The target was a catechol 2,3-dioxygenase-like lactoylglutathione lyase family enzyme from Bacillaceae, possibly a single domain of it.

Target sequence: MQVSVISVGVHDMDQALSFYSEKLGIEVGSKKYYPEIVELKSSVPIILFAVDRKTEIEYEKDSYVAVGLNVESANDTIKDLKAKGVDLIFEEPVPFPLGMMTAAKDPSGNVVEFLEFNN

Starting minibinder: SEEELIEPVMVLQMQIKQAAESTDKDQEMSVTIEGYDFDVEVTVENDNIRKVRGTAQLPDGRVLEVDATVTLDPDGDTVRQIIITLTEIDH

All structures and effects on binding described here were computed, not measured.

The first candidate carried p.Leu86Asp, in the loop after the binder's fifth strand, where leucine had leaned on target Val3 and shared a backbone hydrogen bond with it. Predicted binding rose, and this candidate became the parent, the base for further swaps. Asp86 paired its backbone with target Gln2 and hydrogen-bonded to Ser4, while binder Ile83 took up the contact with Val3. A small, charged side chain may have suited this end of the target chain better than a hydrophobic one.

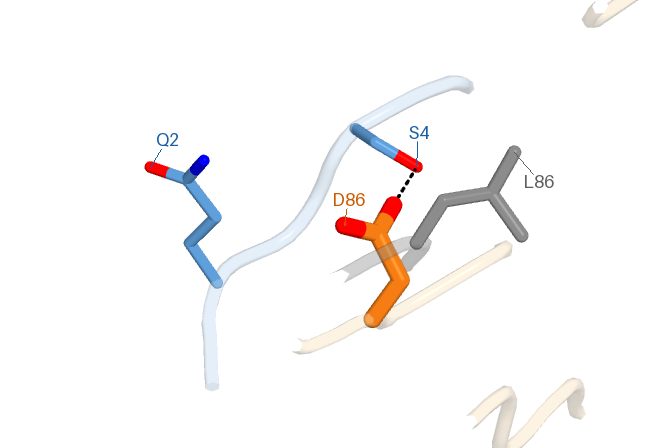
The p.Leu86Asp site beside target Gln2 and Ser4, with the old binder laid onto the new pose, the old side chain gray, the new one orange and target residues blue. Here and below, any dashes link polar atoms that lie close in one sampled model; a bond that most other predictions lack is treated as absent in the text.

Next, p.Asp86Thr + p.Thr87Trp replaced that aspartate and its neighbor, which had hydrogen-bonded to the backbone of target Met1. The pair rendered the modelled binder far less sticky, and was discarded. Thr86 still bonded to target Ser4 but no longer paired with Gln2, and Trp87 merely rested against Met1. Lost hydrogen bonds may have mattered, though the swaps were not separated.

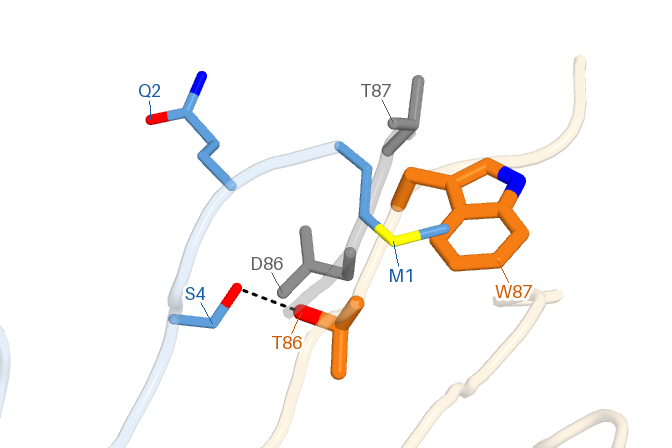
The p.Asp86Thr + p.Thr87Trp sites with target Met1, Gln2 and Ser4.

In the binder's first helix, p.Gln13Phe replaced a glutamine lying against target Ser7. This probably left the binder holding much less tightly, as no reliable complex was predicted, and the parent stayed. A rigid ring may have been too large for the space between helix and target sheet.

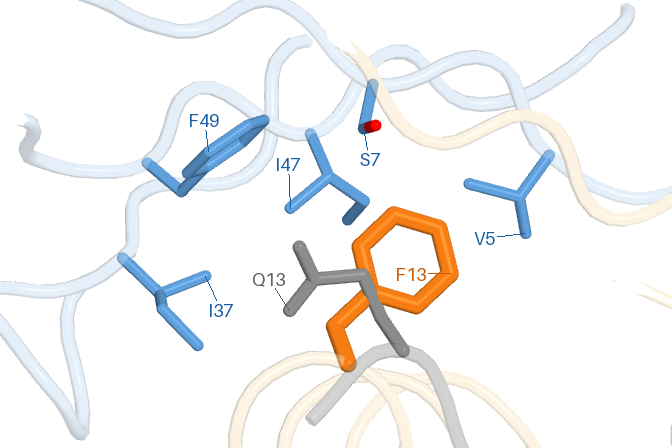
The p.Gln13Phe site among target Val5, Ser7, Ile37, Ile47 and Phe49.

The swap p.Asp24Thr altered a loop residue with no lasting contact with the target. It was a large downgrade to predicted binding and was dropped. Thr24 made no stable contact either, and small shifts around binder residues 86 and 87 did not explain the loss.

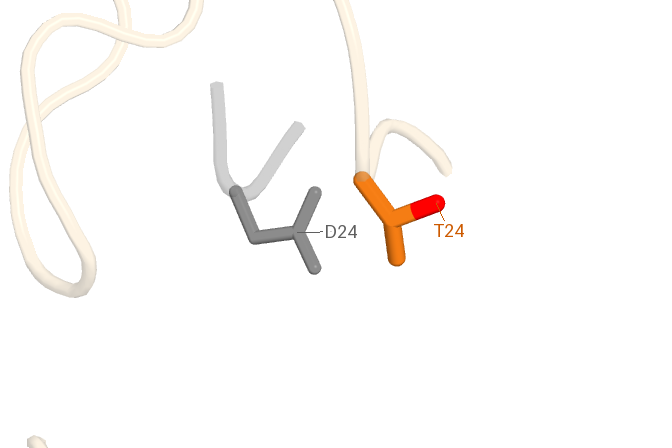
The p.Asp24Thr site, with no target residue near enough to draw.

Then came p.Pro74Arg + p.Ile82Gln + p.Thr85Ile. The loop proline had touched target Ile57 and Asp62. In the fifth strand, Ile82 had paired with and lain against target Ser7, and Thr85 had met Met1, Gln2 and Val3. Computed binding fell steeply, leaving no dependable pose and the parent unchanged. A polar group at 82 or a looser loop could each have been responsible.

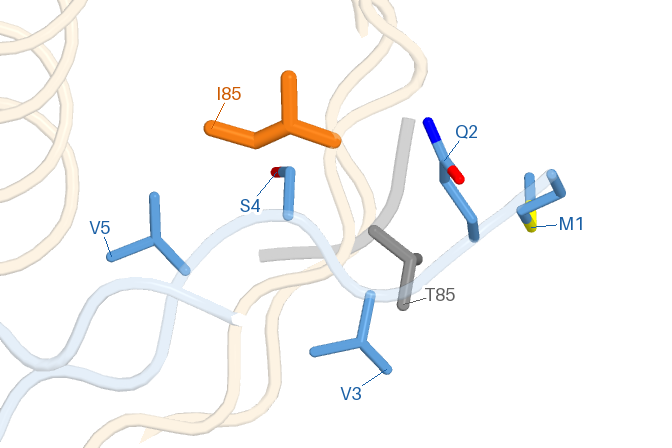
The p.Thr85Ile site with target Met1 through Val5, the variant laid onto the parent's pose.

The candidate p.Gln81Val + p.Ile82His + p.Asp86Phe involved the same strand. Gln81 had hydrogen-bonded to target Asn110 and the Val65 backbone, while Ile82 and Asp86 had paired with Ser7 and Gln2. The binder was predicted to be far less sticky, with no trustworthy placement, and the swaps were abandoned. Valine could not supply glutamine's side-chain hydrogen bonds, but that was only one possible cause.

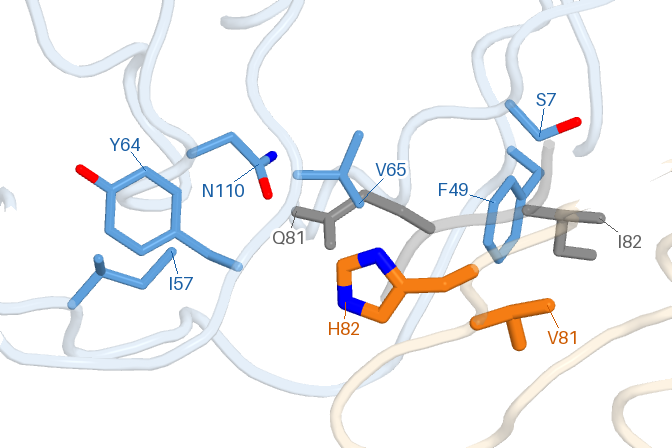
The p.Gln81Val + p.Ile82His sites near target Ser7, Phe49, Tyr64, Val65 and Asn110.

The set p.Glu7Trp + p.Arg80Lys + p.Ile84Phe spanned helix and strand. Glu7 had formed a salt bridge with target Lys32 and a hydrogen bond with Tyr33. Arg80 had bonded to the Gly9 and Arg53 backbones, and Ile84 had sat on Val5. The candidate was expected to bind much less tightly, and the parent stood. No credible complex emerged, perhaps because of the lost salt bridge, the added bulk or lysine's more limited hydrogen bonding.

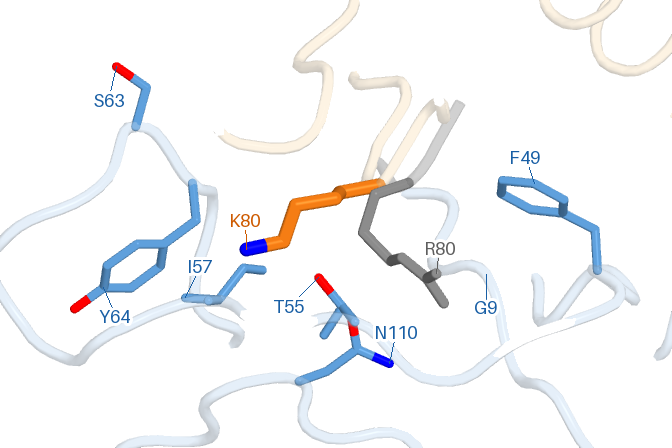
The p.Arg80Lys site near target Gly9, Thr55 and Tyr64, the variant laid onto the parent's pose.

With p.Asn48Arg, the change fell on a binder loop residue that had no regular partner on the target. It was an upgrade to modelled binding and gave a new parent. Arg48 hydrogen-bonded to the backbone of target Ser63. Its length probably bridged a gap that asparagine could not, and its positive charge suited the neighboring Asp62.

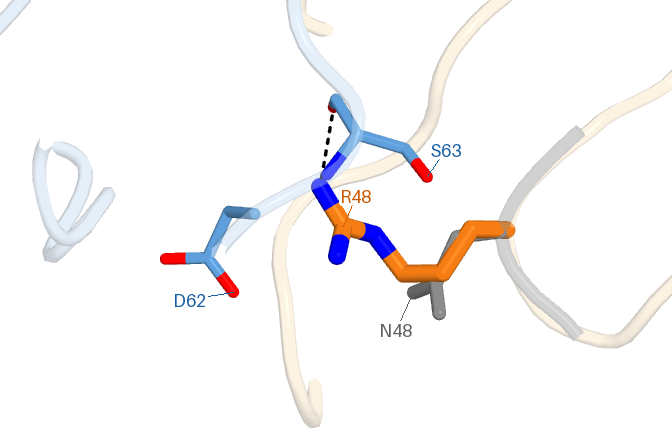
The p.Asn48Arg site with target Asp62 and Ser63.

Back in the helix, p.Ile6Met replaced a residue nestled against target Glu39 and Pro45. Predicted binding stayed about level, so the parent was retained. Met6 touched the same residues, suggesting that either hydrophobic side chain could cover this patch.

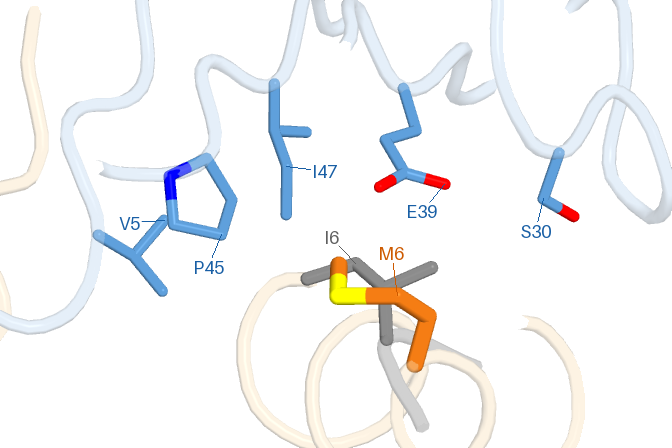
The p.Ile6Met site among target Val5, Ser30, Glu39, Pro45 and Ile47.

The swaps p.Val11Leu + p.Met14Leu + p.Ile84Leu were all conservative. In the helix, Val11 had only grazed target Tyr33, and Met14 had lain on Tyr33 and Ile37. In the strand, Ile84 had paired with target Ser4 and Val5. Together the swaps made the computed binder stickier, and all were carried forward. Leu11 settled against Tyr33, Leu14 met Glu36 and Ile37, and Leu84 kept its predecessor's contacts. A closer hydrophobic fit was plausible, though no single leucine could be credited.

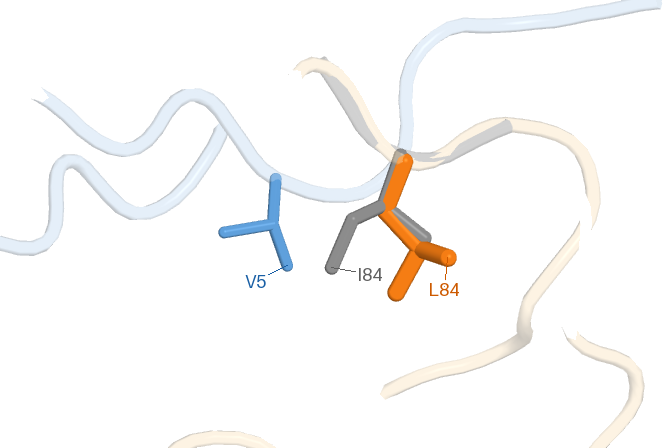
The p.Ile84Leu site with target Val5.

The candidate p.Ile6Met + p.Gln13Thr revisited the isoleucine on target Glu39 and Pro45, along with a glutamine that now hydrogen-bonded to Ser7. It was predicted to bind more tightly and became the parent. Met6 additionally reached target Ile47, Thr13 rested on Ile37, and binder Thr71 and Leu72 engaged Tyr64. A compact residue at 13 may have let the helix seat better, consistent with the phenylalanine result. However, Met6 had been neutral only in an earlier parent, so its share remained uncertain.

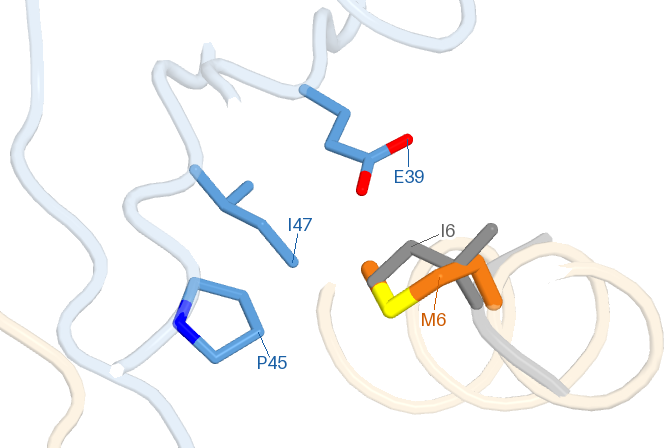
The p.Ile6Met site with target Glu39, Pro45 and Ile47.

In p.Glu3Gln + p.Met6Asn + p.Val79Met, the outgoing glutamate had a salt bridge to target Lys41, the methionine covered Glu39, Pro45 and Ile47, and the loop valine touched Phe49. The set was a severe downgrade to expected binding and was rejected. With no reliable pose, the lost charge, the polar residue on a largely hydrophobic patch and crowding at Phe49 all remained possible explanations.

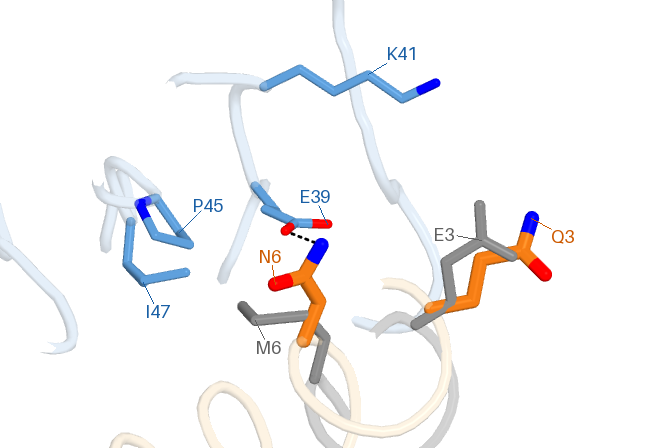
The p.Glu3Gln + p.Met6Asn sites with target Glu39, Lys41, Pro45 and Ile47.

Two loop charges were reversed in p.Glu34Lys + p.Asp73Lys. Glu34 had hydrogen-bonded to target Tyr33, and Asp73 to Thr55. Modelled binding dropped sharply, without a convincing complex, and the parent remained. Lysine cannot accept hydrogen bonds through its charged tip, and it may also have been repelled by target Lys32, Arg53 or Lys54.

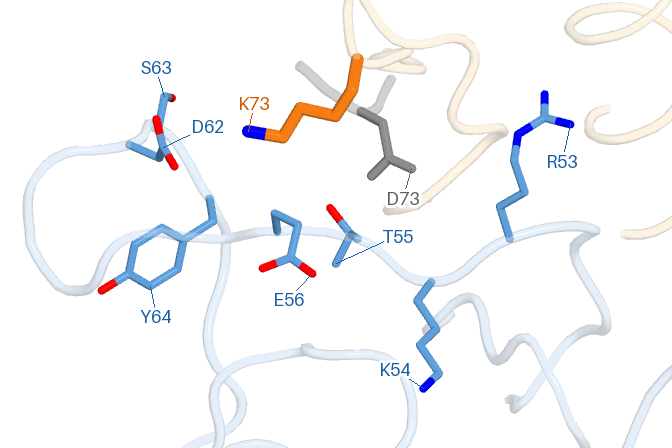
The p.Asp73Lys site near target Arg53, Lys54, Thr55 and Asp62.

The swap p.Met10Ser shortened a helix residue that had stretched across target Ser30, Ile37, Val38 and Glu39. It rendered the binder far less sticky in the prediction and was not kept. Ser10 touched target Tyr33 and Ile37 and hydrogen-bonded to Glu39, while binder Met6 lost Ile47 and Glu7 lost Tyr33. The new polar bond apparently could not compensate for the surface that methionine had buried.

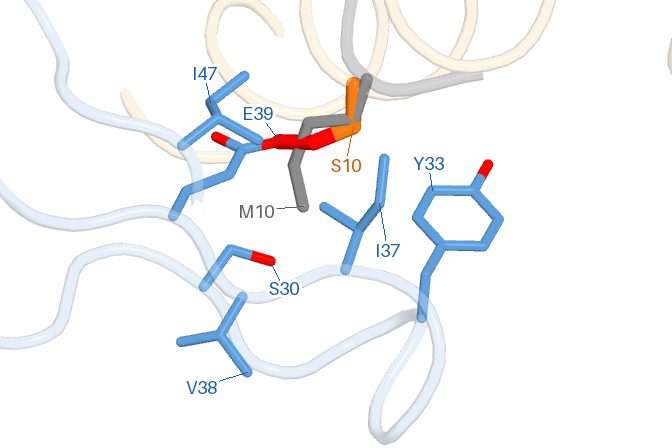
The p.Met10Ser site among target Ser30, Tyr33, Ile37, Val38 and Glu39.

At the start of the fifth strand, p.Arg80Gln replaced an arginine that bonded to the backbones of target Gly9, Arg53 and Lys54 and lay along Thr55 and Tyr64. The candidate was expected to bind less tightly, so arginine stayed. Gln80 kept Gly9 and Thr55 and found Asn110, but lost Arg53, Lys54 and Tyr64. Arginine's reach and its broad hydrogen-donating tip probably served that target loop better.

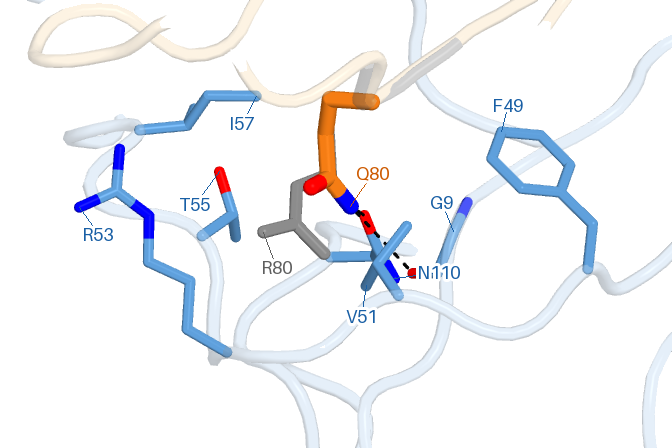
The p.Arg80Gln site with target Gly9, Arg53, Thr55 and Asn110.

The candidate p.Glu7Asp + p.Thr13Val + p.Asp86Leu altered the glutamate bound to target Lys32 and Tyr33, the threonine on Ile37, and the aspartate bonded to Gln2. It was a downgrade to computed binding and was set aside. Asp7 kept the salt bridge but exchanged the Tyr33 hydrogen bond for one to Ser30, and Val13 stayed on Ile37. Leu86 returned to pairing with Val3, which may have undone the first candidate's gain, although the other swaps could have contributed.

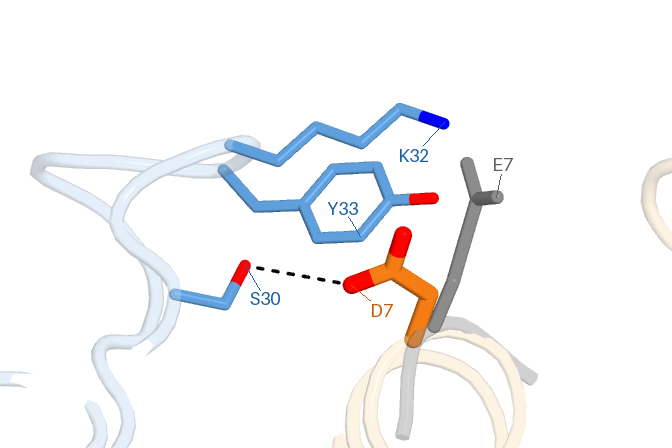
The p.Glu7Asp site with target Ser30, Lys32 and Tyr33.

The best design was therefore the parent established by p.Ile6Met + p.Gln13Thr, which also carried p.Val11Leu + p.Met14Leu + p.Asn48Arg + p.Ile84Leu + p.Leu86Asp. Its complex was modelled with confidence, and its predicted binding was far better than that of the starting design.

Final sequence: SEEELMEPVMLLTLQIKQAAESTDKDQEMSVTIEGYDFDVEVTVENDRIRKVRGTAQLPDGRVLEVDATVTLDPDGDTVRQIILTDTEIDH

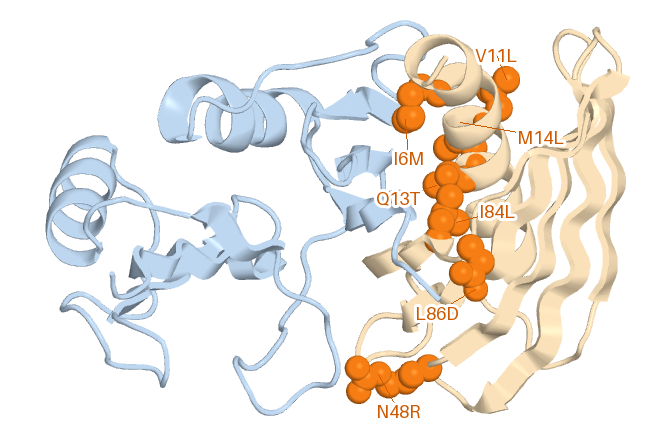
The whole final complex, with the target pale blue, the binder pale orange and side chains that differ from the start as orange spheres.

The predictions favored a binder whose residues 80 to 86 paired backbone to backbone with the target between Gly9 and Gln2. Along that stretch they favored arginine at 80 for the target's Arg53 loop and aspartate at 86, with Gln81 on Val65 and aliphatic residues at 82 and 84 against Phe49 and Val5. On the helix, they favored methionine at 10 across target Ile37 to Glu39, methionine or isoleucine at 6, and a compact residue at 13. Leucines at 11 and 14 met target Tyr33 and Ile37, though their benefit was seen only in combination.

Around the rim, the preferred design had a long, positive Arg48, which ended up salt-bridged to target Asp62. It also kept acidic residues at 3, 7, 34 and 73, facing target Lys41, Lys32, Tyr33 and Thr55. The predictions argued against a ring at 13, a small polar residue at 10, glutamine at 80 and, for unclear reasons, threonine at 24. Less certainly, since these came only in groups, they disfavored polar residues at 6 and 82, aromatic bulk at 84, 86 and 87, and removal or reversal of the rim's negative charges.